# Recognition of an acidic helical surface by a nanobody

A surface that mixes carboxylates with exposed hydrocarbon poses a chemical problem: a binder must cover the nonpolar groups without leaving the neighbouring charges stripped of water and unpaired. The target here, a bacterial acyl carrier protein, presents such a surface, built mostly from helices.

Target sequence: MSRDEILAKVRDILVDQLGVDANAVTLEASFQDDLNADSLDLVELIMELEDQFGVKITDEEAQTLSTVGAAVDFIAARV

Starting nanobody: QVQLVESGGGSVQAGGSLRLSCAASGNIDSIYWMGWFRQGPGKEREGVASILPARGRAYYTDSVKGRFTISQDNAKNTIYLQMNSLKPEDTAMYFCAGLVTLTTYPFDEDLYDYWGRGTQVTVSS

The predicted pose of the binder on its target:
Amino acid sequence: MSRDEILAKVRDILVDQLGVDANAVTLEASFQDDLNADSLDLVELIMELEDQFGVKITDEEAQTLSTVGAAVDFIAARV
Amino acid sequence: QVQLVESGGGSVQAGGSLRLSCAASGNIDSIYWMGWFRQGPGKEREGVASILPARGRAYYTDSVKGRFTISQDNAKNTIYLQMNSLKPEDTAMYFCAGLVTLTTYPFDEDLYDYWGRGTQVTVSS
């Protein structure tokens, strides 16, 4: 799965779960600072990423995924 | 402290349905996850379904997806497990559990702080 395909799926998840503008979902965007995700949003996001991509993300790994780009890179390395 | 009381267990034939209830009382505002676990004869306890009460978002293990539905009634502080298309493999003691830590592992039984006494579900072939 390409990085562009992963980003497109991640963007769709974020628009659906957070109600953000698709244009705000850039690789540099911070989930908390730029997309206004709270702690519950982050848990739901991580679990949705696990479900849609078939990956496992530990709580420790999840703490390192602060931006959209970090999440895309994490997924790309494991799919 | 939190108390969890399950009900609704019983015996049904394969293909049947049951609805379990779990009434929560006490300091329930501290709970991030509510979940159902089950333990079949000679098996380890396993996760079934979990819900974030603040969001109503539900999650399922693969073995029950499409057949079981977890839901909640916040006015009654109760969660439910609707079990459809039951199989003999679903025979187990079903436990309600509550977790006060926010985690992405809602099916890890070792993390759960509060447990009900369980309700038996028996599915005959």

All structures and binding effects described here are computed predictions, and none has been measured. Residues are numbered sequentially along each chain, without an antibody numbering scheme.

On the target, Leu40, Val43, Ile46 and Met47 form a nonpolar patch among the acids Asp38, Asp41, Glu44, Glu48, Asp51 and Asp59. The nanobody meets this site mainly through its three binding loops, CDR1, CDR2 and CDR3. Every change is made in the binder, and each mutant is compared with the parent sequence, meaning the best design up to that point.

## 1. Positions 52, 55 and 102

The first mutant changes leucine 52 to proline, arginine 55 to glutamine and leucine 102 to isoleucine. In CDR2, Leu52 rests against target Glu44, while Arg55 forms salt bridges with target Asp38, Asp41 and Glu44. Leu102 in CDR3 covers target Ser39, Leu40 and Val43.

The mutant ranks far lower and yields no reliable model of the complex. Lost charge pairing, a constrained backbone and altered branching could each contribute.

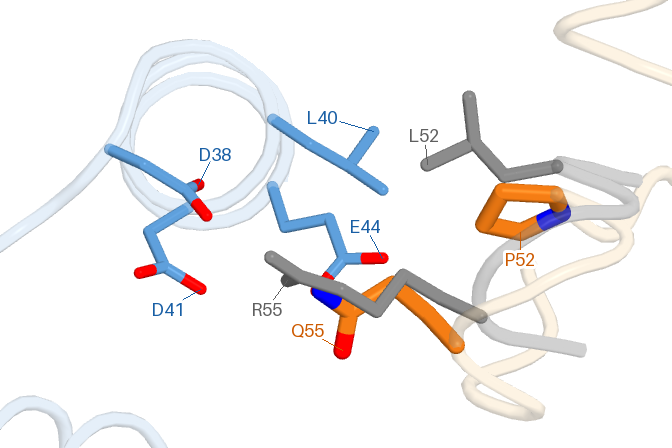
Arginine 55 to glutamine and leucine 52 to proline, with old side chains gray, new ones orange, and target Asp38, Leu40, Asp41 and Glu44 blue. Dashes in these pictures mark polar contacts in a single prediction; the description keeps to bonds found in a majority of the models.

## 2. Position 102

Changing leucine 102 to methionine alone puts a flexible, unbranched chain where leucine meets target Ser39, Leu40 and Val43. The result is inferior by the score, and its binding geometry is uncertain. Both residues are nonpolar, so shape probably matters here as well as hydrophobicity.

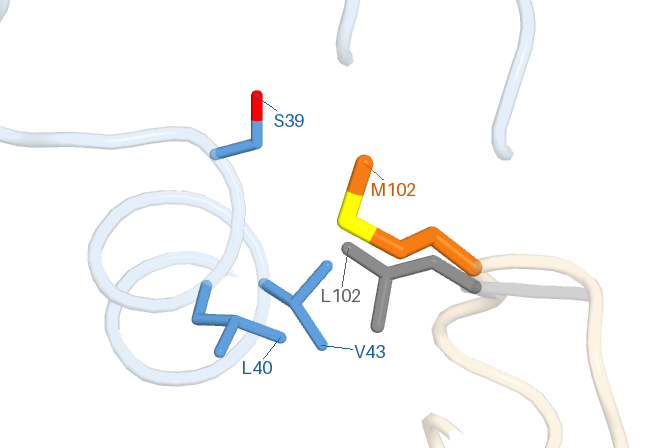
Leucine 102 to methionine beside target Ser39, Leu40 and Val43.

## 3. Positions 102 and 104

Leucine 102 to proline accompanies threonine 104 to tryptophan. Like Leu102, Thr104 touches target Val43; it also contacts target Ile46 and hydrogen-bonds to target Asp59. This mutant ranks lower and cannot be placed with confidence. Proline may distort CDR3, and tryptophan may be too bulky to replace a small, hydroxyl-bearing residue.

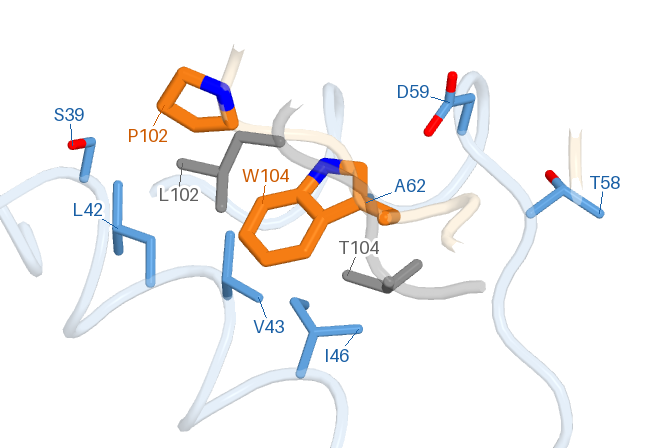
Leucine 102 to proline and threonine 104 to tryptophan near target Val43, Ile46 and Asp59.

## 4. Position 59

The change of tyrosine 59 to phenylalanine removes the hydroxyl from a CDR2 ring lying against target Met47. The ranking is essentially unchanged, and the parent sequence stays. Phenylalanine keeps the methionine contact, which suggests that the ring does the useful work.

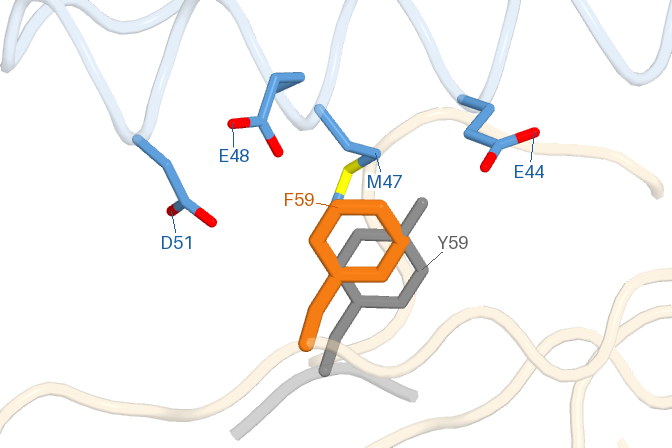
Tyrosine 59 to phenylalanine with target Glu44, Met47, Glu48 and Asp51.

## 5. Positions 55 and 102

Here arginine 55 to isoleucine is paired with leucine 102 to glutamine. The arginine engages the acidic cluster around target Asp41, and the leucine covers target Leu40 and Val43. By the score the pair is far inferior, and no dependable complex emerges. A plausible cause is mismatched polarity at either site: hydrocarbon facing acids, or an amide facing hydrocarbon.

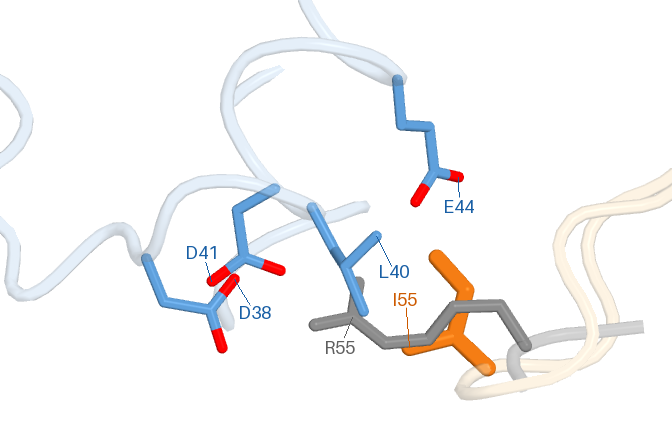
Arginine 55 to isoleucine beside target Asp38, Leu40, Asp41 and Glu44.

## 6. Positions 59, 102 and 103

This mutant combines tyrosine 59 to glycine, leucine 102 to phenylalanine and threonine 103 to valine. On the target, the old residues contact Met47, the Leu40 patch and Asp59, respectively. It ranks lower, with its placement unresolved. Glycine removes a ring, phenylalanine adds bulk and valine lacks threonine's hydrogen-bonding hydroxyl, but their effects cannot be separated.

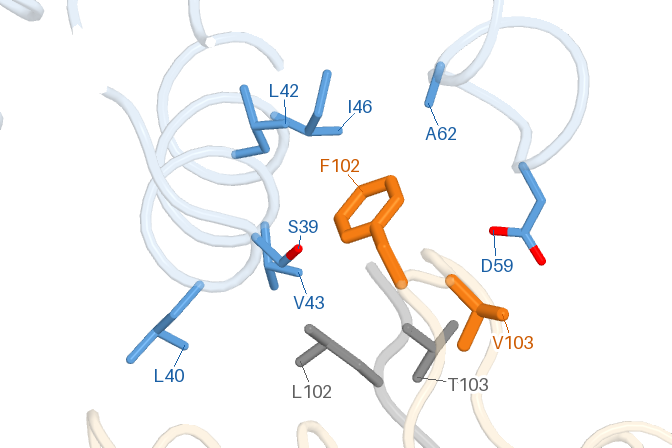
Leucine 102 to phenylalanine and threonine 103 to valine near target Leu40, Val43 and Asp59.

## 7. Position 32

In CDR1, tyrosine 32 to phenylalanine alters a residue that only grazes target Leu40. The mutant ranks about level with the parent sequence and is not adopted. Phe32 makes no persistent target contact, so the original touch seems to contribute little.

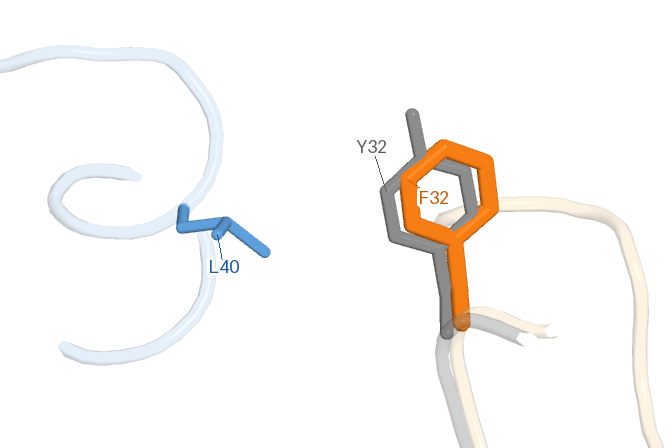
Tyrosine 32 to phenylalanine near target Leu40.

## 8. Position 105

Tyrosine 105 to phenylalanine affects a CDR3 residue that leans on target Thr58 and hydrogen-bonds to its backbone. The two sequences are comparable by the score, and tyrosine stays. Phe105 lies against target Thr58 and Asp59 without that bond, which therefore appears dispensable.

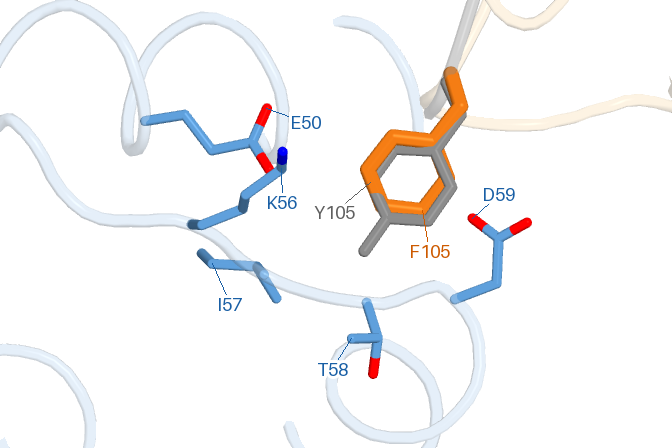
Tyrosine 105 to phenylalanine beside target Ile57, Thr58 and Asp59.

## 9. Position 52

Changing leucine 52 to lysine introduces a positive charge at a position touching target Glu44. The mutant ranks lower, and its bound arrangement is uncertain. A nearby acid does not guarantee a useful salt bridge: the lysine may lose more in hydration and packing than it recovers.

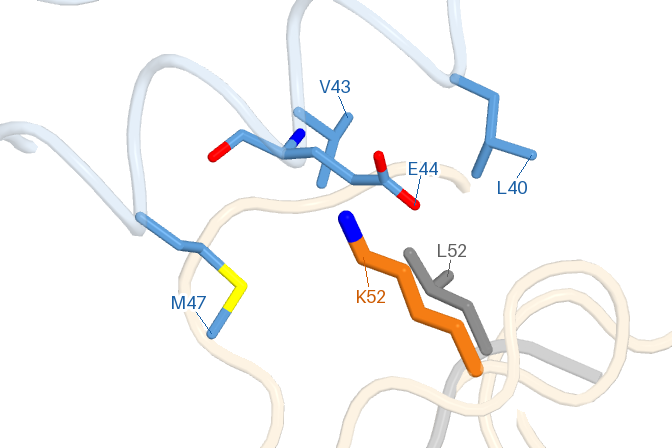
Leucine 52 to lysine among target Leu40, Val43, Glu44 and Met47.

## 10. Position 57

Arginine 57 to serine shortens a CDR2 side chain that lies along target Glu44 and pairs with target Glu48. This mutant is superior by the score and becomes the parent sequence.

Ser57 gives up the salt bridge but stays against Glu44 and now hydrogen-bonds to it. An exposed ion pair competes with water and restrains a flexible chain, so a short hydrogen-bonding residue may be the more economical partner.

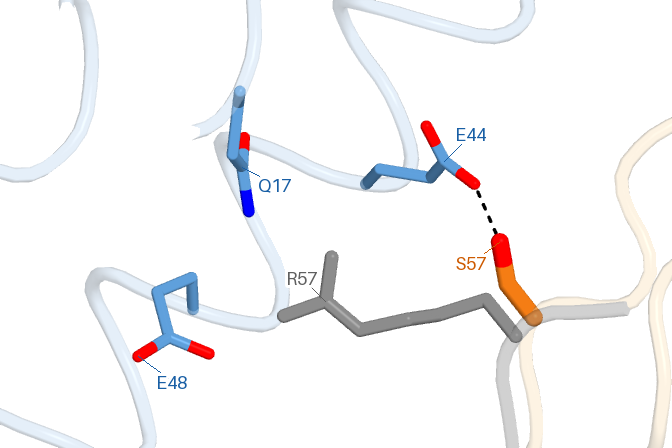
Arginine 57 to serine with target Gln17, Glu44 and Glu48.

## 11. Positions 55 and 59

Arginine 55 to lysine, at the acidic cluster, comes with tyrosine 59 to phenylalanine, over target Met47. The combination ranks higher, and both changes are carried forward.

Lys55 pairs with target Asp41 and Glu44 but not Asp38, while Phe59 stays on Met47. Binder Trp33 gains contact with target Val43, and binder Leu52 with target Leu40. At target Asp59, binder Thr103 and Thr104 each lose a hydrogen bond as Tyr105 gains one to the backbone. Since phenylalanine alone makes little difference in mutant 4, lysine is the likelier cause, though this mutant does not isolate it.

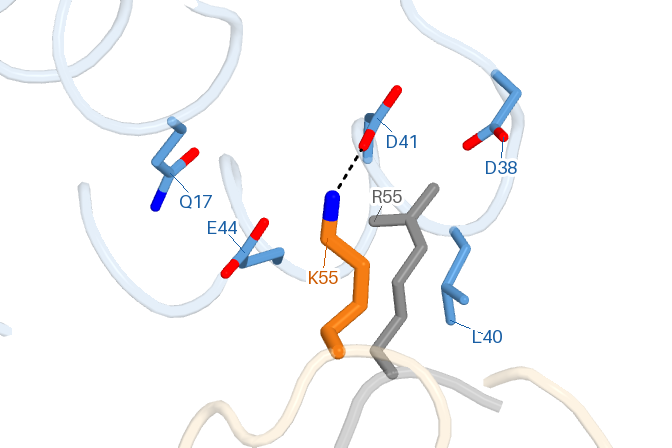
Arginine 55 to lysine beside target Asp38, Leu40, Asp41 and Glu44.

## 12. Position 105

Tyrosine 105 to glycine deletes a side chain that contacts target Thr58 and Asp59. The mutant is superior by the score and takes over as parent sequence.

Gly105 scarcely reaches the target, but binder Thr103 and Thr104 recover their hydrogen bonds to target Asp59, and Thr104 adds one to the backbone of target Ile57. Less bulk and a freer backbone probably let the threonines settle against this target loop.

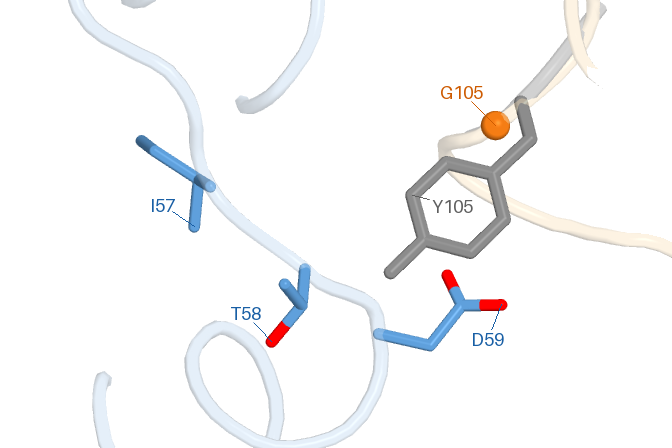
Tyrosine 105 to glycine near target Ile57, Thr58 and Asp59.

## 13. Positions 53, 100 and 109

The changes are proline 53 to valine in CDR2, with valine 100 to glutamate and glutamate 109 to proline in CDR3. None of the old residues contacts the target consistently. The mutant ranks higher, and all three enter the parent sequence.

The new residues also lack steady target contacts, although binder Ala54 now meets target Leu40. Altered loop shape is a possibility, but the contacts neither explain the gain clearly nor assign it to one change.

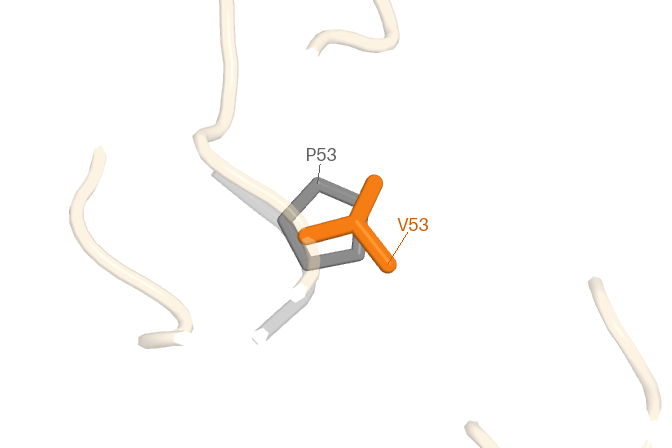
Proline 53 to valine, with no target residue close enough to be drawn.

## 14. Position 55

Lysine 55 to arginine restores the original residue where lysine touches target Leu40 and pairs with target Asp41 and Glu44. The reversion is inferior by the score, so lysine stays.

Arginine regains the salt bridge to target Asp38, while binder Ala54 loses its contact with Leu40. The smaller charged group of lysine may allow closer loop packing that is worth more than the added ion pair.

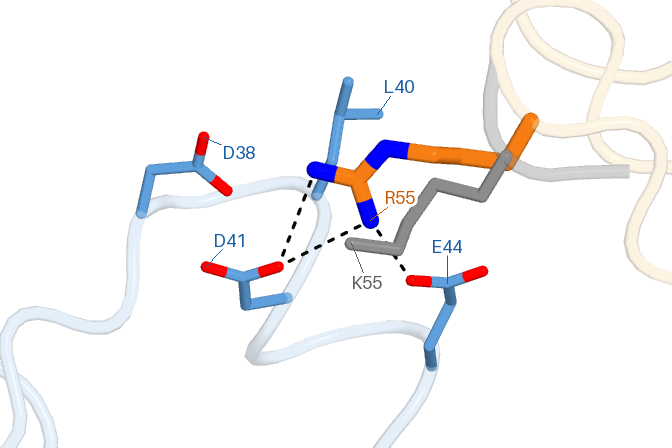
Lysine 55 to arginine with target Asp38, Leu40, Asp41 and Glu44.

## 15. Position 105

Glycine 105 to lysine places a long, charged side chain at a position that only brushes target Asp59. This mutant ranks lower. Lys105 forms a salt bridge with target Glu50 and bonds to the backbone of target Ile57, but binder Thr104 loses its own bond there, and binder Ala54 leaves target Leu40. As with tyrosine, a side chain here seems to make contacts at its neighbours' expense.

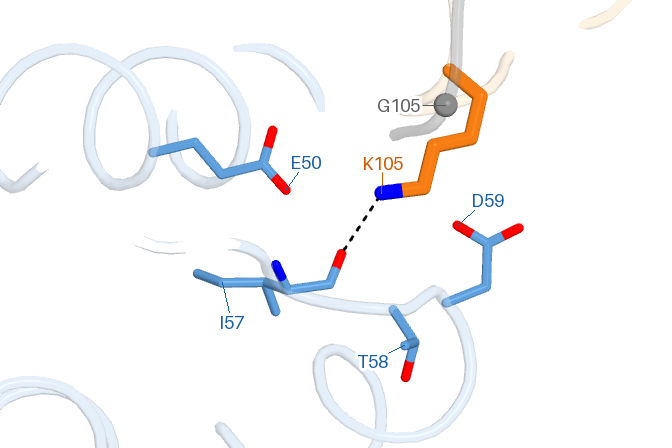
Glycine 105 to lysine near target Glu50, Ile57, Thr58 and Asp59.

## 16. Positions 59, 102 and 105

Phenylalanine 59 to isoleucine joins leucine 102 to valine and glycine 105 to aspartate. On the target, the old residues meet Met47, the Leu40 patch and, faintly, Asp59. The mutant is far inferior by the score.

Ile59 still touches Met47 and Asp105 pairs with target Lys56, but Val102 hardly reaches target Leu40 and Val43. Binder Leu52 and Ala54 also lose Leu40, and Lys55 loses its salt bridge to target Glu44. Poorer coverage of the nonpolar patch is a likely cause, though no single change can be blamed.

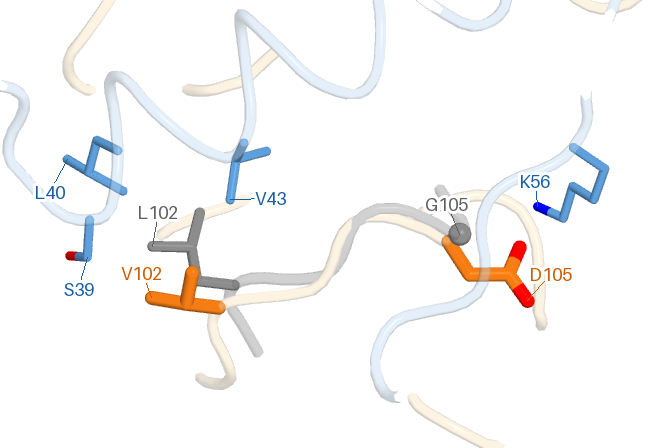
Leucine 102 to valine and glycine 105 to aspartate with target Ser39, Leu40, Val43 and Lys56.

## 17. Positions 57, 102 and 107

This mutant carries serine 57 to threonine, leucine 102 to alanine and phenylalanine 107 to glycine. Ser57 bonds to target Glu44, Leu102 covers the nonpolar patch, and Phe107 in CDR3 skims target Met47. It ranks far lower.

Thr57 preserves the hydrogen bond, but Ala102 makes only marginal contact and Gly107 none that lasts. CDR2 loses the same contacts as in mutant 16. Both mutants shorten residue 102, which suggests, without proving, that leucine helps seat the neighbouring loop.

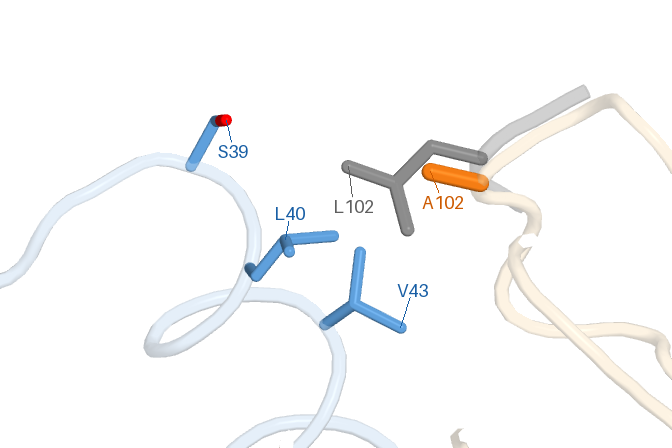
Leucine 102 to alanine beside target Ser39, Leu40 and Val43.

## 18. Positions 57, 59 and 102

Serine 57 to threonine, phenylalanine 59 to leucine and leucine 102 to tryptophan alter the partners of target Glu44, Met47 and the Leu40 patch, respectively. By the score this combination is far inferior, and it gives no trustworthy bound structure. The large indole may not fit in leucine's place, although the other changes could contribute.

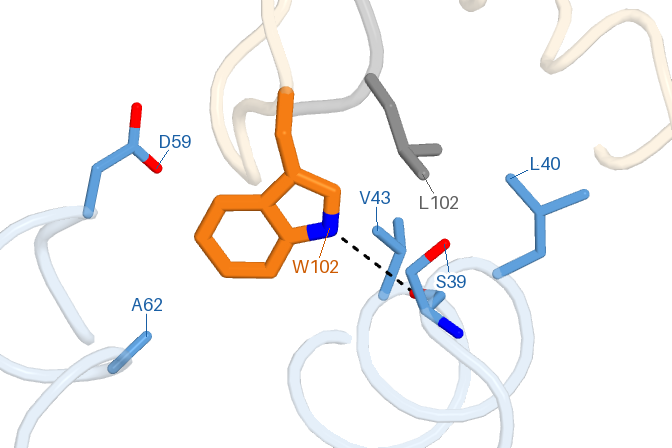
Leucine 102 to tryptophan near target Ser39, Leu40, Val43 and Asp59.

## 19. Position 104

Threonine 104 to arginine replaces a residue that sits against target Val43 and Ile46 while hydrogen-bonding to target Ile57 and Asp59. The mutant ranks far lower.

Arg104 retains the nonpolar contacts and forms a salt bridge with Asp59, but the threonine's hydrogen bonds disappear. Binder Thr103 also loses Asp59, while binder Trp33 and Ala54 lose target Val43 and Leu40, respectively. The ion pair apparently cannot replace a compact network of hydrogen bonds.

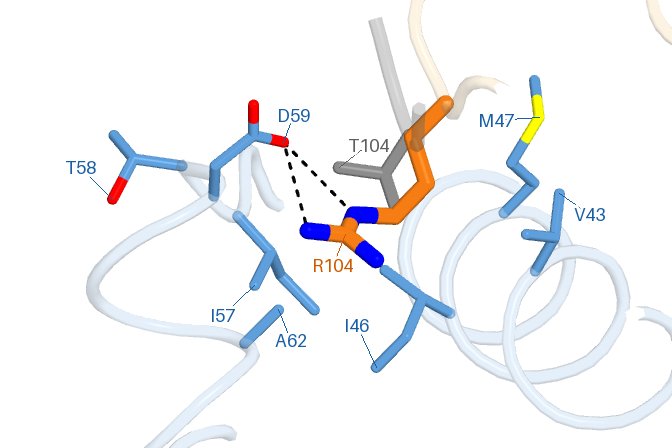
Threonine 104 to arginine among target Val43, Ile46, Ile57 and Asp59.

## What the target asks of a binder

The best design overall is mutant 13, which ranks far higher than the starting nanobody and has a confidently predicted interface. It carries Val53, Lys55, Ser57, Phe59, Glu100, Gly105 and Pro109.

Final sequence: QVQLVESGGGSVQAGGSLRLSCAASGNIDSIYWMGWFRQGPGKEREGVASILVAKGSAFYTDSVKGRFTISQDNAKNTIYLQMNSLKPEDTAMYFCAGLETLTTGPFDPDLYDYWGRGTQVTVSS

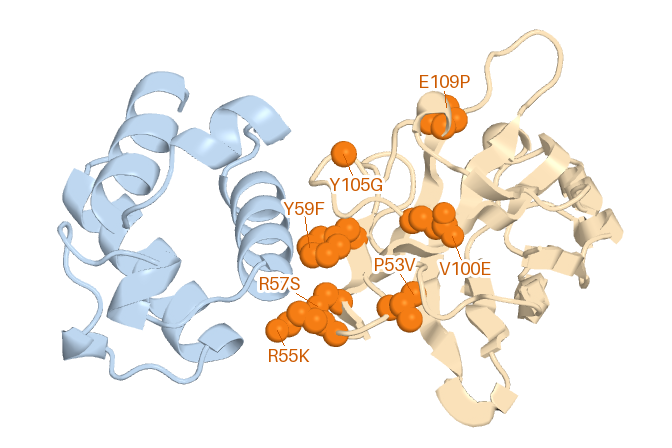
The final complex, with the target pale blue, the binder pale orange and the side chains that differ from the start as orange spheres.

The predictions favor a closely fitted cover for the nonpolar patch. Binder Leu102 lies over target Leu40 and Val43, and every mutant replacing it ranks lower, although only methionine is tested alone. Binder Tyr32, Trp33, Leu52, Ala54 and Pro106 extend the cover, along with either tyrosine or phenylalanine at position 59.

At the acidic border, they favor lysine at binder position 55 and serine at 57, each over arginine, while framework Lys65 pairs with target Asp51. Against the target loop and Asp59, they favor compact hydrogen-bonding threonines at binder positions 103 and 104, with glycine at 105 apparently giving them room.

The changes to avoid are those that reshape Leu102, put lysine at 52 or, judging from combined changes, remove the positive charge at 55. Added salt bridges also deserve caution: on this target, predicted binding suffers when they come at the cost of neighbouring packing or hydrogen bonds.